Biochemist: The target is an Hpt domain-containing protein from Pleomorphomonas, possibly just one domain of it, and the site is a mostly helical surface. The binder is a nanobody, numbered sequentially along its chain.

Target: MNDDERMNGSPIDLRHLAEQTFGNAELEAEVLRLFLKQSRDCLDRLSATPDAGIAHLLLGSARGIGARAVAEAASALESALLRGSDGGADLVRLREAVAAATAFVEARLGGRG

Starting nanobody: QVQLQESGGGLVQAGGSLRLSCAASGNISDFFMVGWYRQAPGKERELVASIYPRRITNYADSVKGRFTISRDNAKNTVYLQMNSLKPEDTAVYYCAAINLLNLGSLRGGVDGIDYWGQGTQVTVSS

The two are predicted to dock like this:
Amino acid sequence: MNDDERMNGSPIDLRHLAEQTFGNAELEAEVLRLFLKQSRDCLDRLSATPDAGIAHLLLGSARGIGARAVAEAASALESALLRGSDGGADLVRLREAVAAATAFVEARLGGRG
Amino acid sequence: QVQLQESGGGLVQAGGSLRLSCAASGNISDFFMVGWYRQAPGKERELVASIYPRRITNYADSVKGRFTISRDNAKNTVYLQMNSLKPEDTAVYYCAAINLLNLGSLRGGVDGIDYWGQGTQVTVSS
């Protein structure tokens, strides 16, 4: 089993997202665009300085849109930082989860490219 | 600190119209959602209408076609135009907002609202 098959098994829970956005496709797209911006900003800040609060922010947003793997990775990073760990391995996993979600979102927003 | 101030409530006869205003102390472009909620006596607070970026809107079924939510960025104000009012619309109306960065509260459930106004009474007589 390759990483693409495991990572592409729906990085965004689309049923959850549709429920959260009232089935409104335009709102769904806007929410996904905001998530791309926020996740990039959070990752940039976390890469510069480990911060449990930033991990927590990304966790909340990921749960809101149904980005399950991102939420799990952000939660793990937050927990590690709160324990006083450097969170390095957790940050790597978070970065990978965000990359997979980003690729999925970009394909969905721009049509398959 | 963001503050929301409602105005425009009052007493009106059934079939009449009112326009509610919600003035924000912060920039309304910084909100993911601004919405109007209402609470009738003995009932739970419920979403009436909400507006999102790019002028995307959502309405409760009970007000579709009668109420219109809009925003005026220059005045930093969100409006609720209420037409064809019914006695069942009688309630305290609250302005509410969700911070742009709070994607965890997308449906606008009451517990997920970041900021509430004080409320304005709307009374629709028969």

How do they meet?

Structural biologist: All structures and outcomes here come from a prediction model, and real binding may differ. Binder Phe32 in CDR1 rests against target Leu27, Val31 and Leu34. CDR2 covers target Phe22, Glu26, Leu27 and Glu30, while CDR3 stretches from target Glu19 and Gln20 across to Gln38 and Ser61.

Biochemist: Each step mutates the incumbent, the best design so far. What does P53K+I56Y do?

Structural biologist: Predicted binding is weaker. In CDR2, Pro53 touches target Glu30, and Ile56 touches target Glu26 and Leu27. Lysine gives up proline's rigidity and tyrosine needs more room, but the variant cannot be placed reliably, so either explanation is tentative.

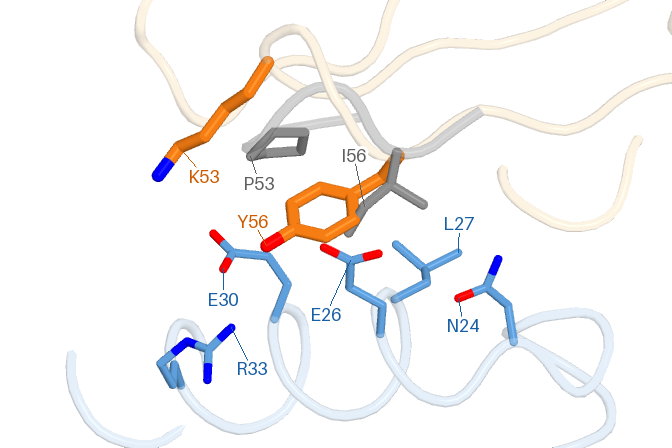
P53K+I56Y laid onto the earlier pose near target Glu26, Leu27 and Glu30, with old side chains gray, new ones orange and target residues blue. Here and below, any dashes link polar atoms that lie close in one sampled model; the description keeps to bonds found in a majority of the models.

Biochemist: And F32L+I56H+L103W?

Structural biologist: It ranks worse. Phe32 and Ile56 both meet target Leu27, and Leu103 in CDR3 lies against target Leu34, Phe35 and Ser61. Three hydrophobic contacts change shape or polarity together, and the new pose is too uncertain to single one out.

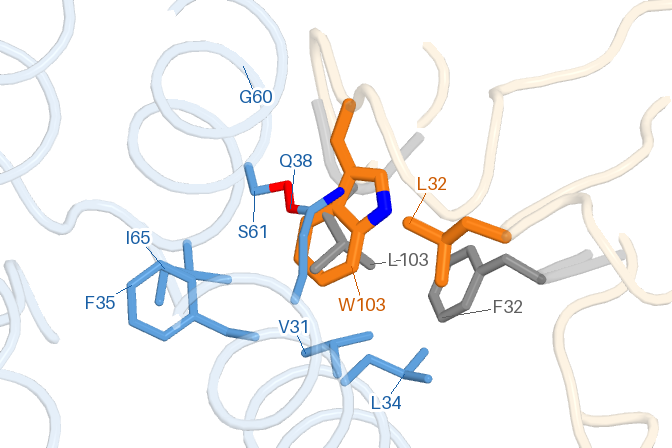
F32L and L103W with target Val31, Leu34, Phe35 and Ser61.

Biochemist: What about R54E+L103M+L106N?

Structural biologist: This is predicted to diminish binding greatly, and no dependable pose emerges. Glutamate at 54 could relieve repulsion from target Arg33, but would face target Glu30. Asparagine puts a polar amide where Leu106 meets target Val31 and Ile65, which may be costly. Methionine's part at 103 is unknown.

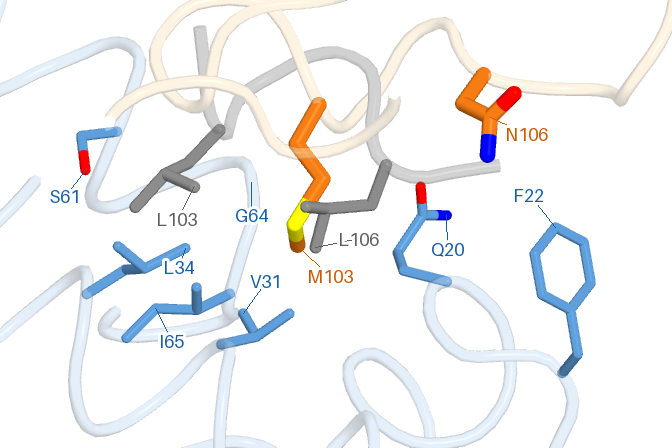
L103M and L106N with target Val31, Leu34, Ser61 and Ile65.

Biochemist: How does L103I+L106D+R107E fare?

Structural biologist: Predicted binding is far weaker. Arg107 hydrogen-bonds to the backbone of target Glu19 and lies along target Gln20 and Phe22. The variant's placement is unclear, but an acid beside that glutamate and another against hydrophobic target Val31 both look unfavorable. Isoleucine also reshapes the contact at 103.

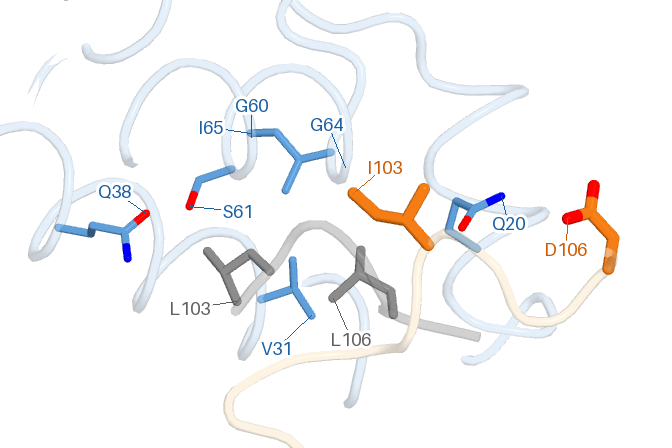
L103I and L106D laid onto the earlier pose near target Gln20, Val31, Ser61 and Ile65.

Biochemist: What happens with N102W+L106I+R107N?

Structural biologist: The predicted effect is positive. Asn102 has no steady partner, whereas tryptophan reaches target Leu57. Ile106 keeps leucine's contacts and adds target Gly64 and a backbone hydrogen bond to target Gln20. Asn107 trades arginine's bond to target Glu19 for a backbone-to-backbone bond with Gln20, and binder Leu100 gains a backbone bond to target Gln38. CDR3 seems better anchored, though the credit cannot be divided. All three mutations carry forward.

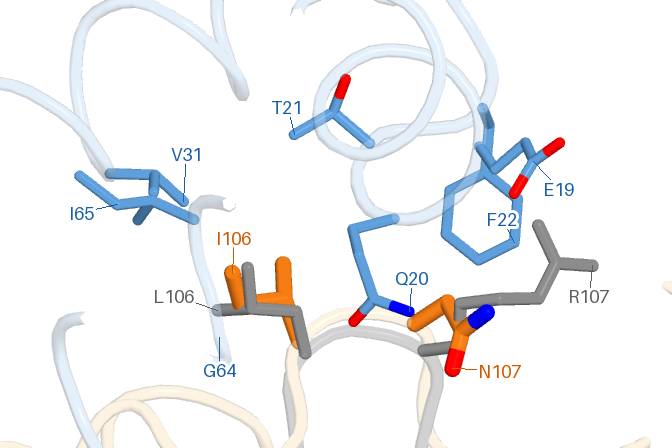
L106I and R107N with target Glu19, Gln20, Phe22, Val31 and Ile65.

Biochemist: And L101Y alone?

Structural biologist: It is predicted to bind better and becomes the incumbent. Leu101 offers just a backbone hydrogen bond to target Gln38. Tyrosine instead leans on Gln38 and hydrogen-bonds to target Asp41, although binder Ile106 loses touch with target Ile65. A ring with a polar group seems to suit this polar edge of the site.

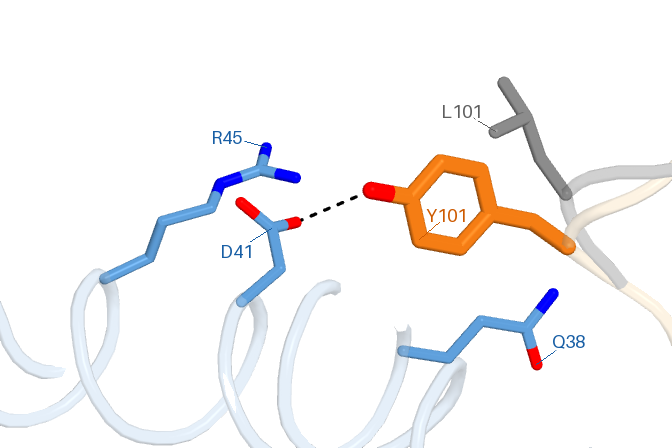
L101Y with target Gln38, Asp41 and Arg45.

Biochemist: What comes of R54F+L100V?

Structural biologist: It ranks far worse. In the incumbent, Arg54 forms a salt bridge with target Glu26. Phenylalanine gives that up and lies across target Glu26, Leu27 and Glu30, while binder Ile56 shifts to target Asn24. The shorter Val100 only grazes target Leu34 and lacks leucine's backbone bond to target Gln38. Binder Ile106 also loses its bond to target Gln20, so the cost may be spread over both loops.

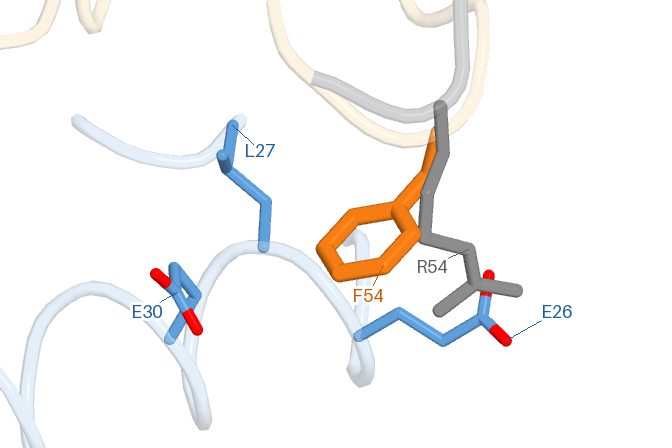
R54F near target Glu26, Leu27 and Glu30, with the old binder laid onto the new pose.

Biochemist: How about I56A+Y101K?

Structural biologist: The predicted effect is strongly negative. Alanine removes most of the side chain that meets target Glu26 and Leu27. Lysine might pair with target Asp41, but sacrifices the ring against target Gln38. With no trustworthy pose, these remain chemical guesses.

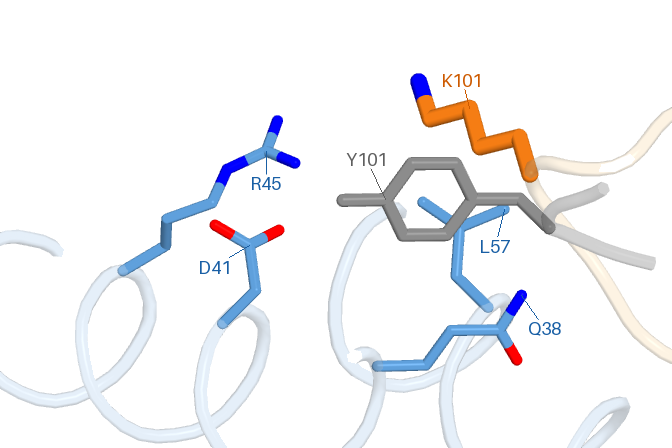
Y101K laid onto the earlier pose near target Gln38, Asp41, Arg45 and Leu57.

Biochemist: What does L103D+G104A+N107Q give?

Structural biologist: Much weaker predicted binding. Leu103 now only brushes target Gly60 and Ser61, and aspartate just brushes Gly60, leaving its charge without a partner. Ala104 turns glycine's light contacts into a backbone bond with target Gly60, while Gln107 bonds to target Glu19 instead of Gln20. In CDR2, Tyr52 leaves target Phe22 and the Arg54 salt bridge breaks. The contacts do not clearly explain so large a drop.

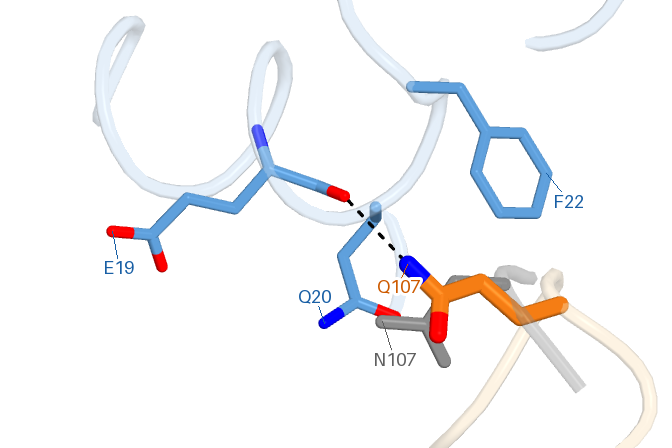
N107Q with target Glu19, Gln20 and Phe22.

Biochemist: And N58H+L103M+S105D?

Structural biologist: This is predicted to boost binding, and all three are kept. His58 preserves asparagine's contact with target Phe22, and the flexible Met103 reaches target His56. Where Ser105 skims target Gln20, aspartate rests against it and hydrogen-bonds, a natural pairing of acid and amide. The Tyr52 contact with target Phe22 and the Arg54 salt bridge vanish here too, so neither appears essential.

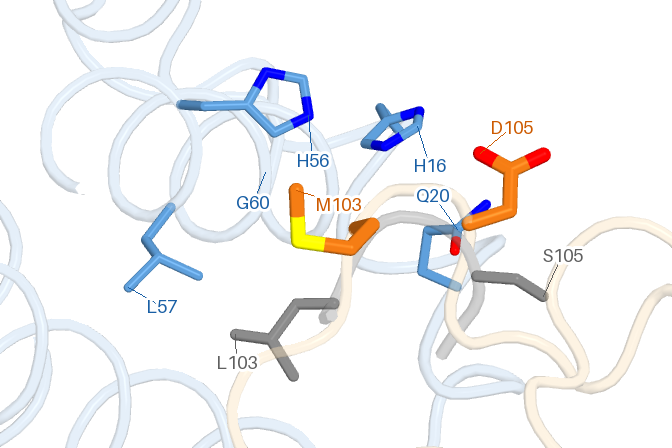
L103M and S105D near target Gln20, His56 and Leu57, with the old binder laid onto the new pose.

Biochemist: What about R55H?

Structural biologist: It ranks about the same, and the incumbent stays. Neither arginine nor histidine at this CDR2 position makes lasting contact with the target, which probably explains the indifference.

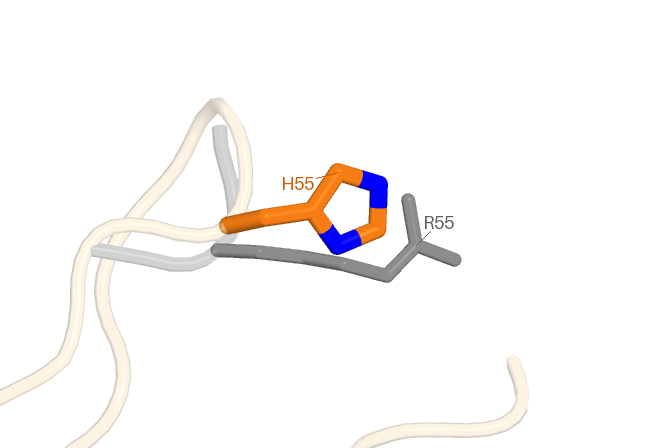
R55H, with no target residue close enough to be drawn.

Biochemist: How does I56M+W102F+I106L do?

Structural biologist: It is predicted to bind much worse. Met56 keeps isoleucine's partners. The incumbent's Trp102 now sits against target Val31, Leu34 and Ser61 and hydrogen-bonds to the backbone of target Gly60 and Ser61. Phenylalanine finds hydrophobic contacts but, lacking the indole NH, loses those bonds. Leu106 keeps its backbone bond to target Gln20 but lies less closely against it. The missing tryptophan bonds are a plausible cause, though not an isolated one.

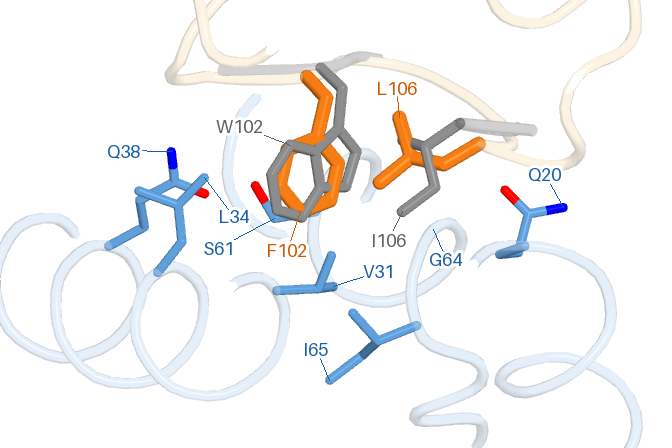
W102F and I106L with target Gln20, Val31, Leu34 and Ser61.

Biochemist: What is the effect of F32L+Y101H?

Structural biologist: Predicted binding is stronger, making this the incumbent. Tyr101 at this stage touches target Gln38 and Leu57. Histidine keeps both contacts and adds a hydrogen bond to target Ser61. Leu32 only grazes target Val31 and Leu34, yet binder Trp102 gains target Gln38 and binder Tyr52 regains target Phe22. The smaller residues may let their neighbors settle, and the full Phe32 contact appears dispensable here.

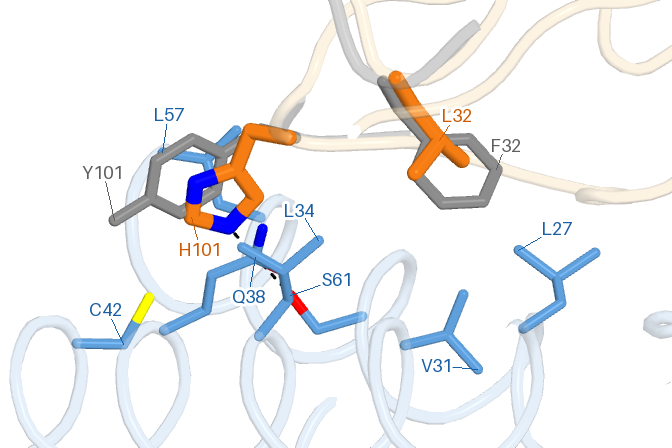
F32L and Y101H with target Val31, Leu34, Gln38, Leu57 and Ser61.

Biochemist: And L32I+I56T+L100M?

Structural biologist: The predicted effect is negative. Met100 reproduces leucine's contacts, and Ile32 just skims target Leu34. The clearest change is at 56, where the smaller, more polar threonine loosens isoleucine's hold on target Glu26 and Leu27. That may outweigh a new backbone bond between binder Arg54 and target Glu30.

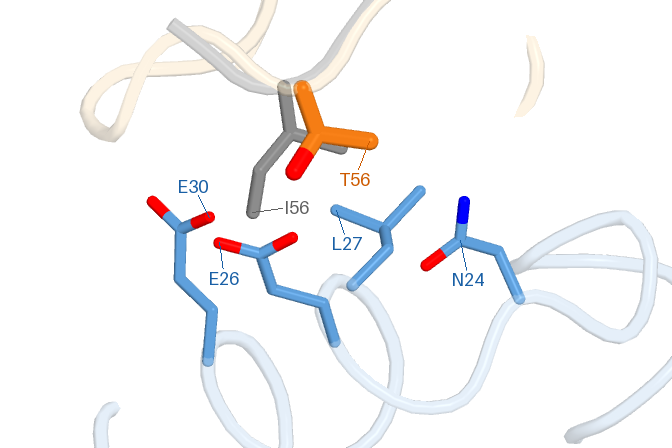
I56T with target Asn24, Glu26, Leu27 and Glu30.

Biochemist: What happens with Y52P+P53D+N107Q?

Structural biologist: It ranks far worse, and its pose is unresolved. Proline removes the Tyr52 ring from target Phe22 and Leu27, and Asp53 would put a negative charge beside target Glu30. The longer glutamine might also disturb the bonds Asn107 makes with target Glu19 and Gln20.

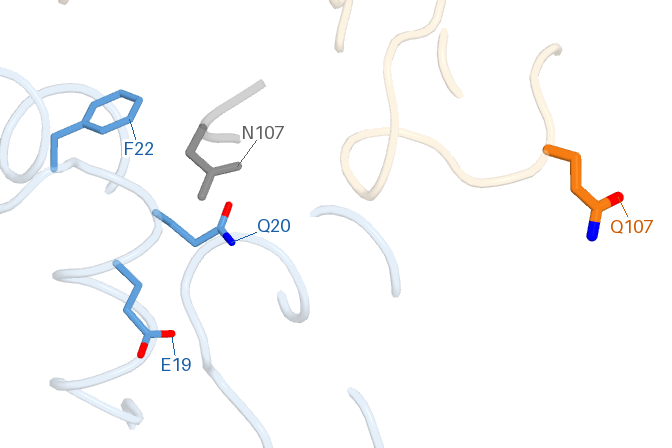
N107Q laid onto the earlier pose near target Glu19, Gln20 and Phe22.

Biochemist: How about W102N+M103L+I106L?

Structural biologist: These reversions to the starting residues are predicted to diminish binding sharply. Asn102 merely brushes target Gln38, giving up tryptophan's broad contact and backbone partners. Position 103 moves from target His56 and Leu57 to target Phe35, Ser61 and Ile65, and Leu106 exchanges target Gly64 for closer contact with Gln20. Leu103 seems to fill some of the vacated space without making up for tryptophan.

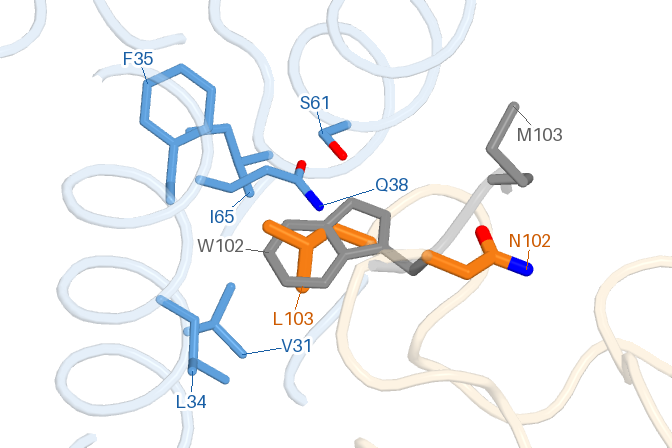
W102N and M103L near target Val31, Leu34, Phe35 and Ser61, with the old binder laid onto the new pose.

Biochemist: And L32R+R54K?

Structural biologist: Predicted binding is far weaker. Arg54 only grazes target Glu30, whereas lysine forms a salt bridge with it, though near the positive target Arg33. Arg32 brings a charge against hydrophobic target Leu34. Binder Trp102 loses target Val31 and its bond to target Gly60, and binder His101 leaves target Gln38. I suspect the long arginine unsettles CDR3 more than the salt bridge helps.

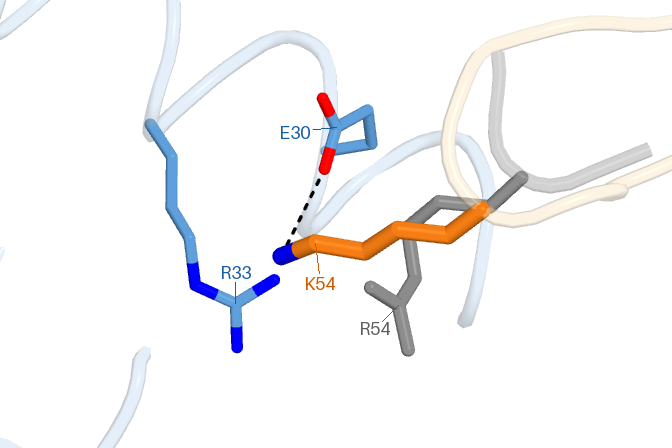
R54K with target Glu30 and Arg33.

Biochemist: Which design is best overall?

Structural biologist: The one carrying F32L+N58H+L101H+N102W+L103M+S105D+L106I+R107N. It ranks far better than the start, and its interface is predicted with confidence.

Final nanobody: QVQLQESGGGLVQAGGSLRLSCAASGNISDFLMVGWYRQAPGKERELVASIYPRRITHYADSVKGRFTISRDNAKNTVYLQMNSLKPEDTAVYYCAAINLHWMGDINGGVDGIDYWGQGTQVTVSS

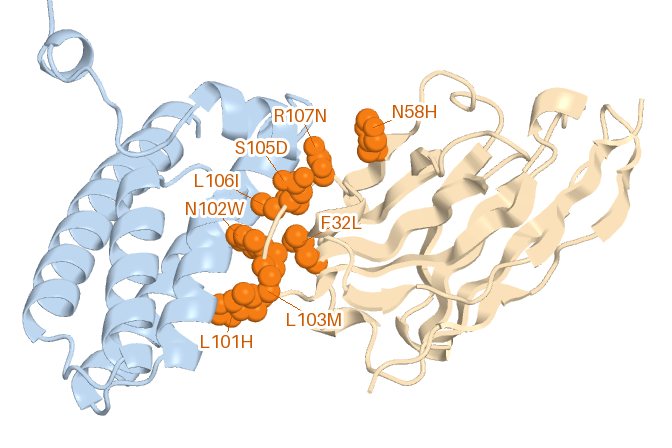
The final complex, with the target pale blue, the binder pale orange and side chains that differ from the start as orange spheres.

Biochemist: So what does this target want from a binder?

Structural biologist: The predictions favor a CDR3 that combines hydrophobic contact with hydrogen bonds. Trp102 is central, covering target Val31 and Leu34 while bonding to the backbone at target Gly60 and Ser61. Beside it, they favor leucine at 100 against target Leu34, a polar ring at 101 by target Gln38, and methionine at 103 against target His56 and Leu57. Asp105, Ile106 and Asn107 all hydrogen-bond with target Gln20, and the isoleucine also covers target Val31.

In CDR2, they favor Tyr52 and His58 against target Phe22, Pro53 by target Glu30, and Ile56 against target Leu27. In CDR1, leucine suffices at 32.

They disfavor shrinking Trp102, replacing Ile56 or Arg54, putting polar residues at 106 or arginine at 32, and placing acids beside target Glu19 or Glu30. Most of these mutations come in combinations, so each individual preference is an inference.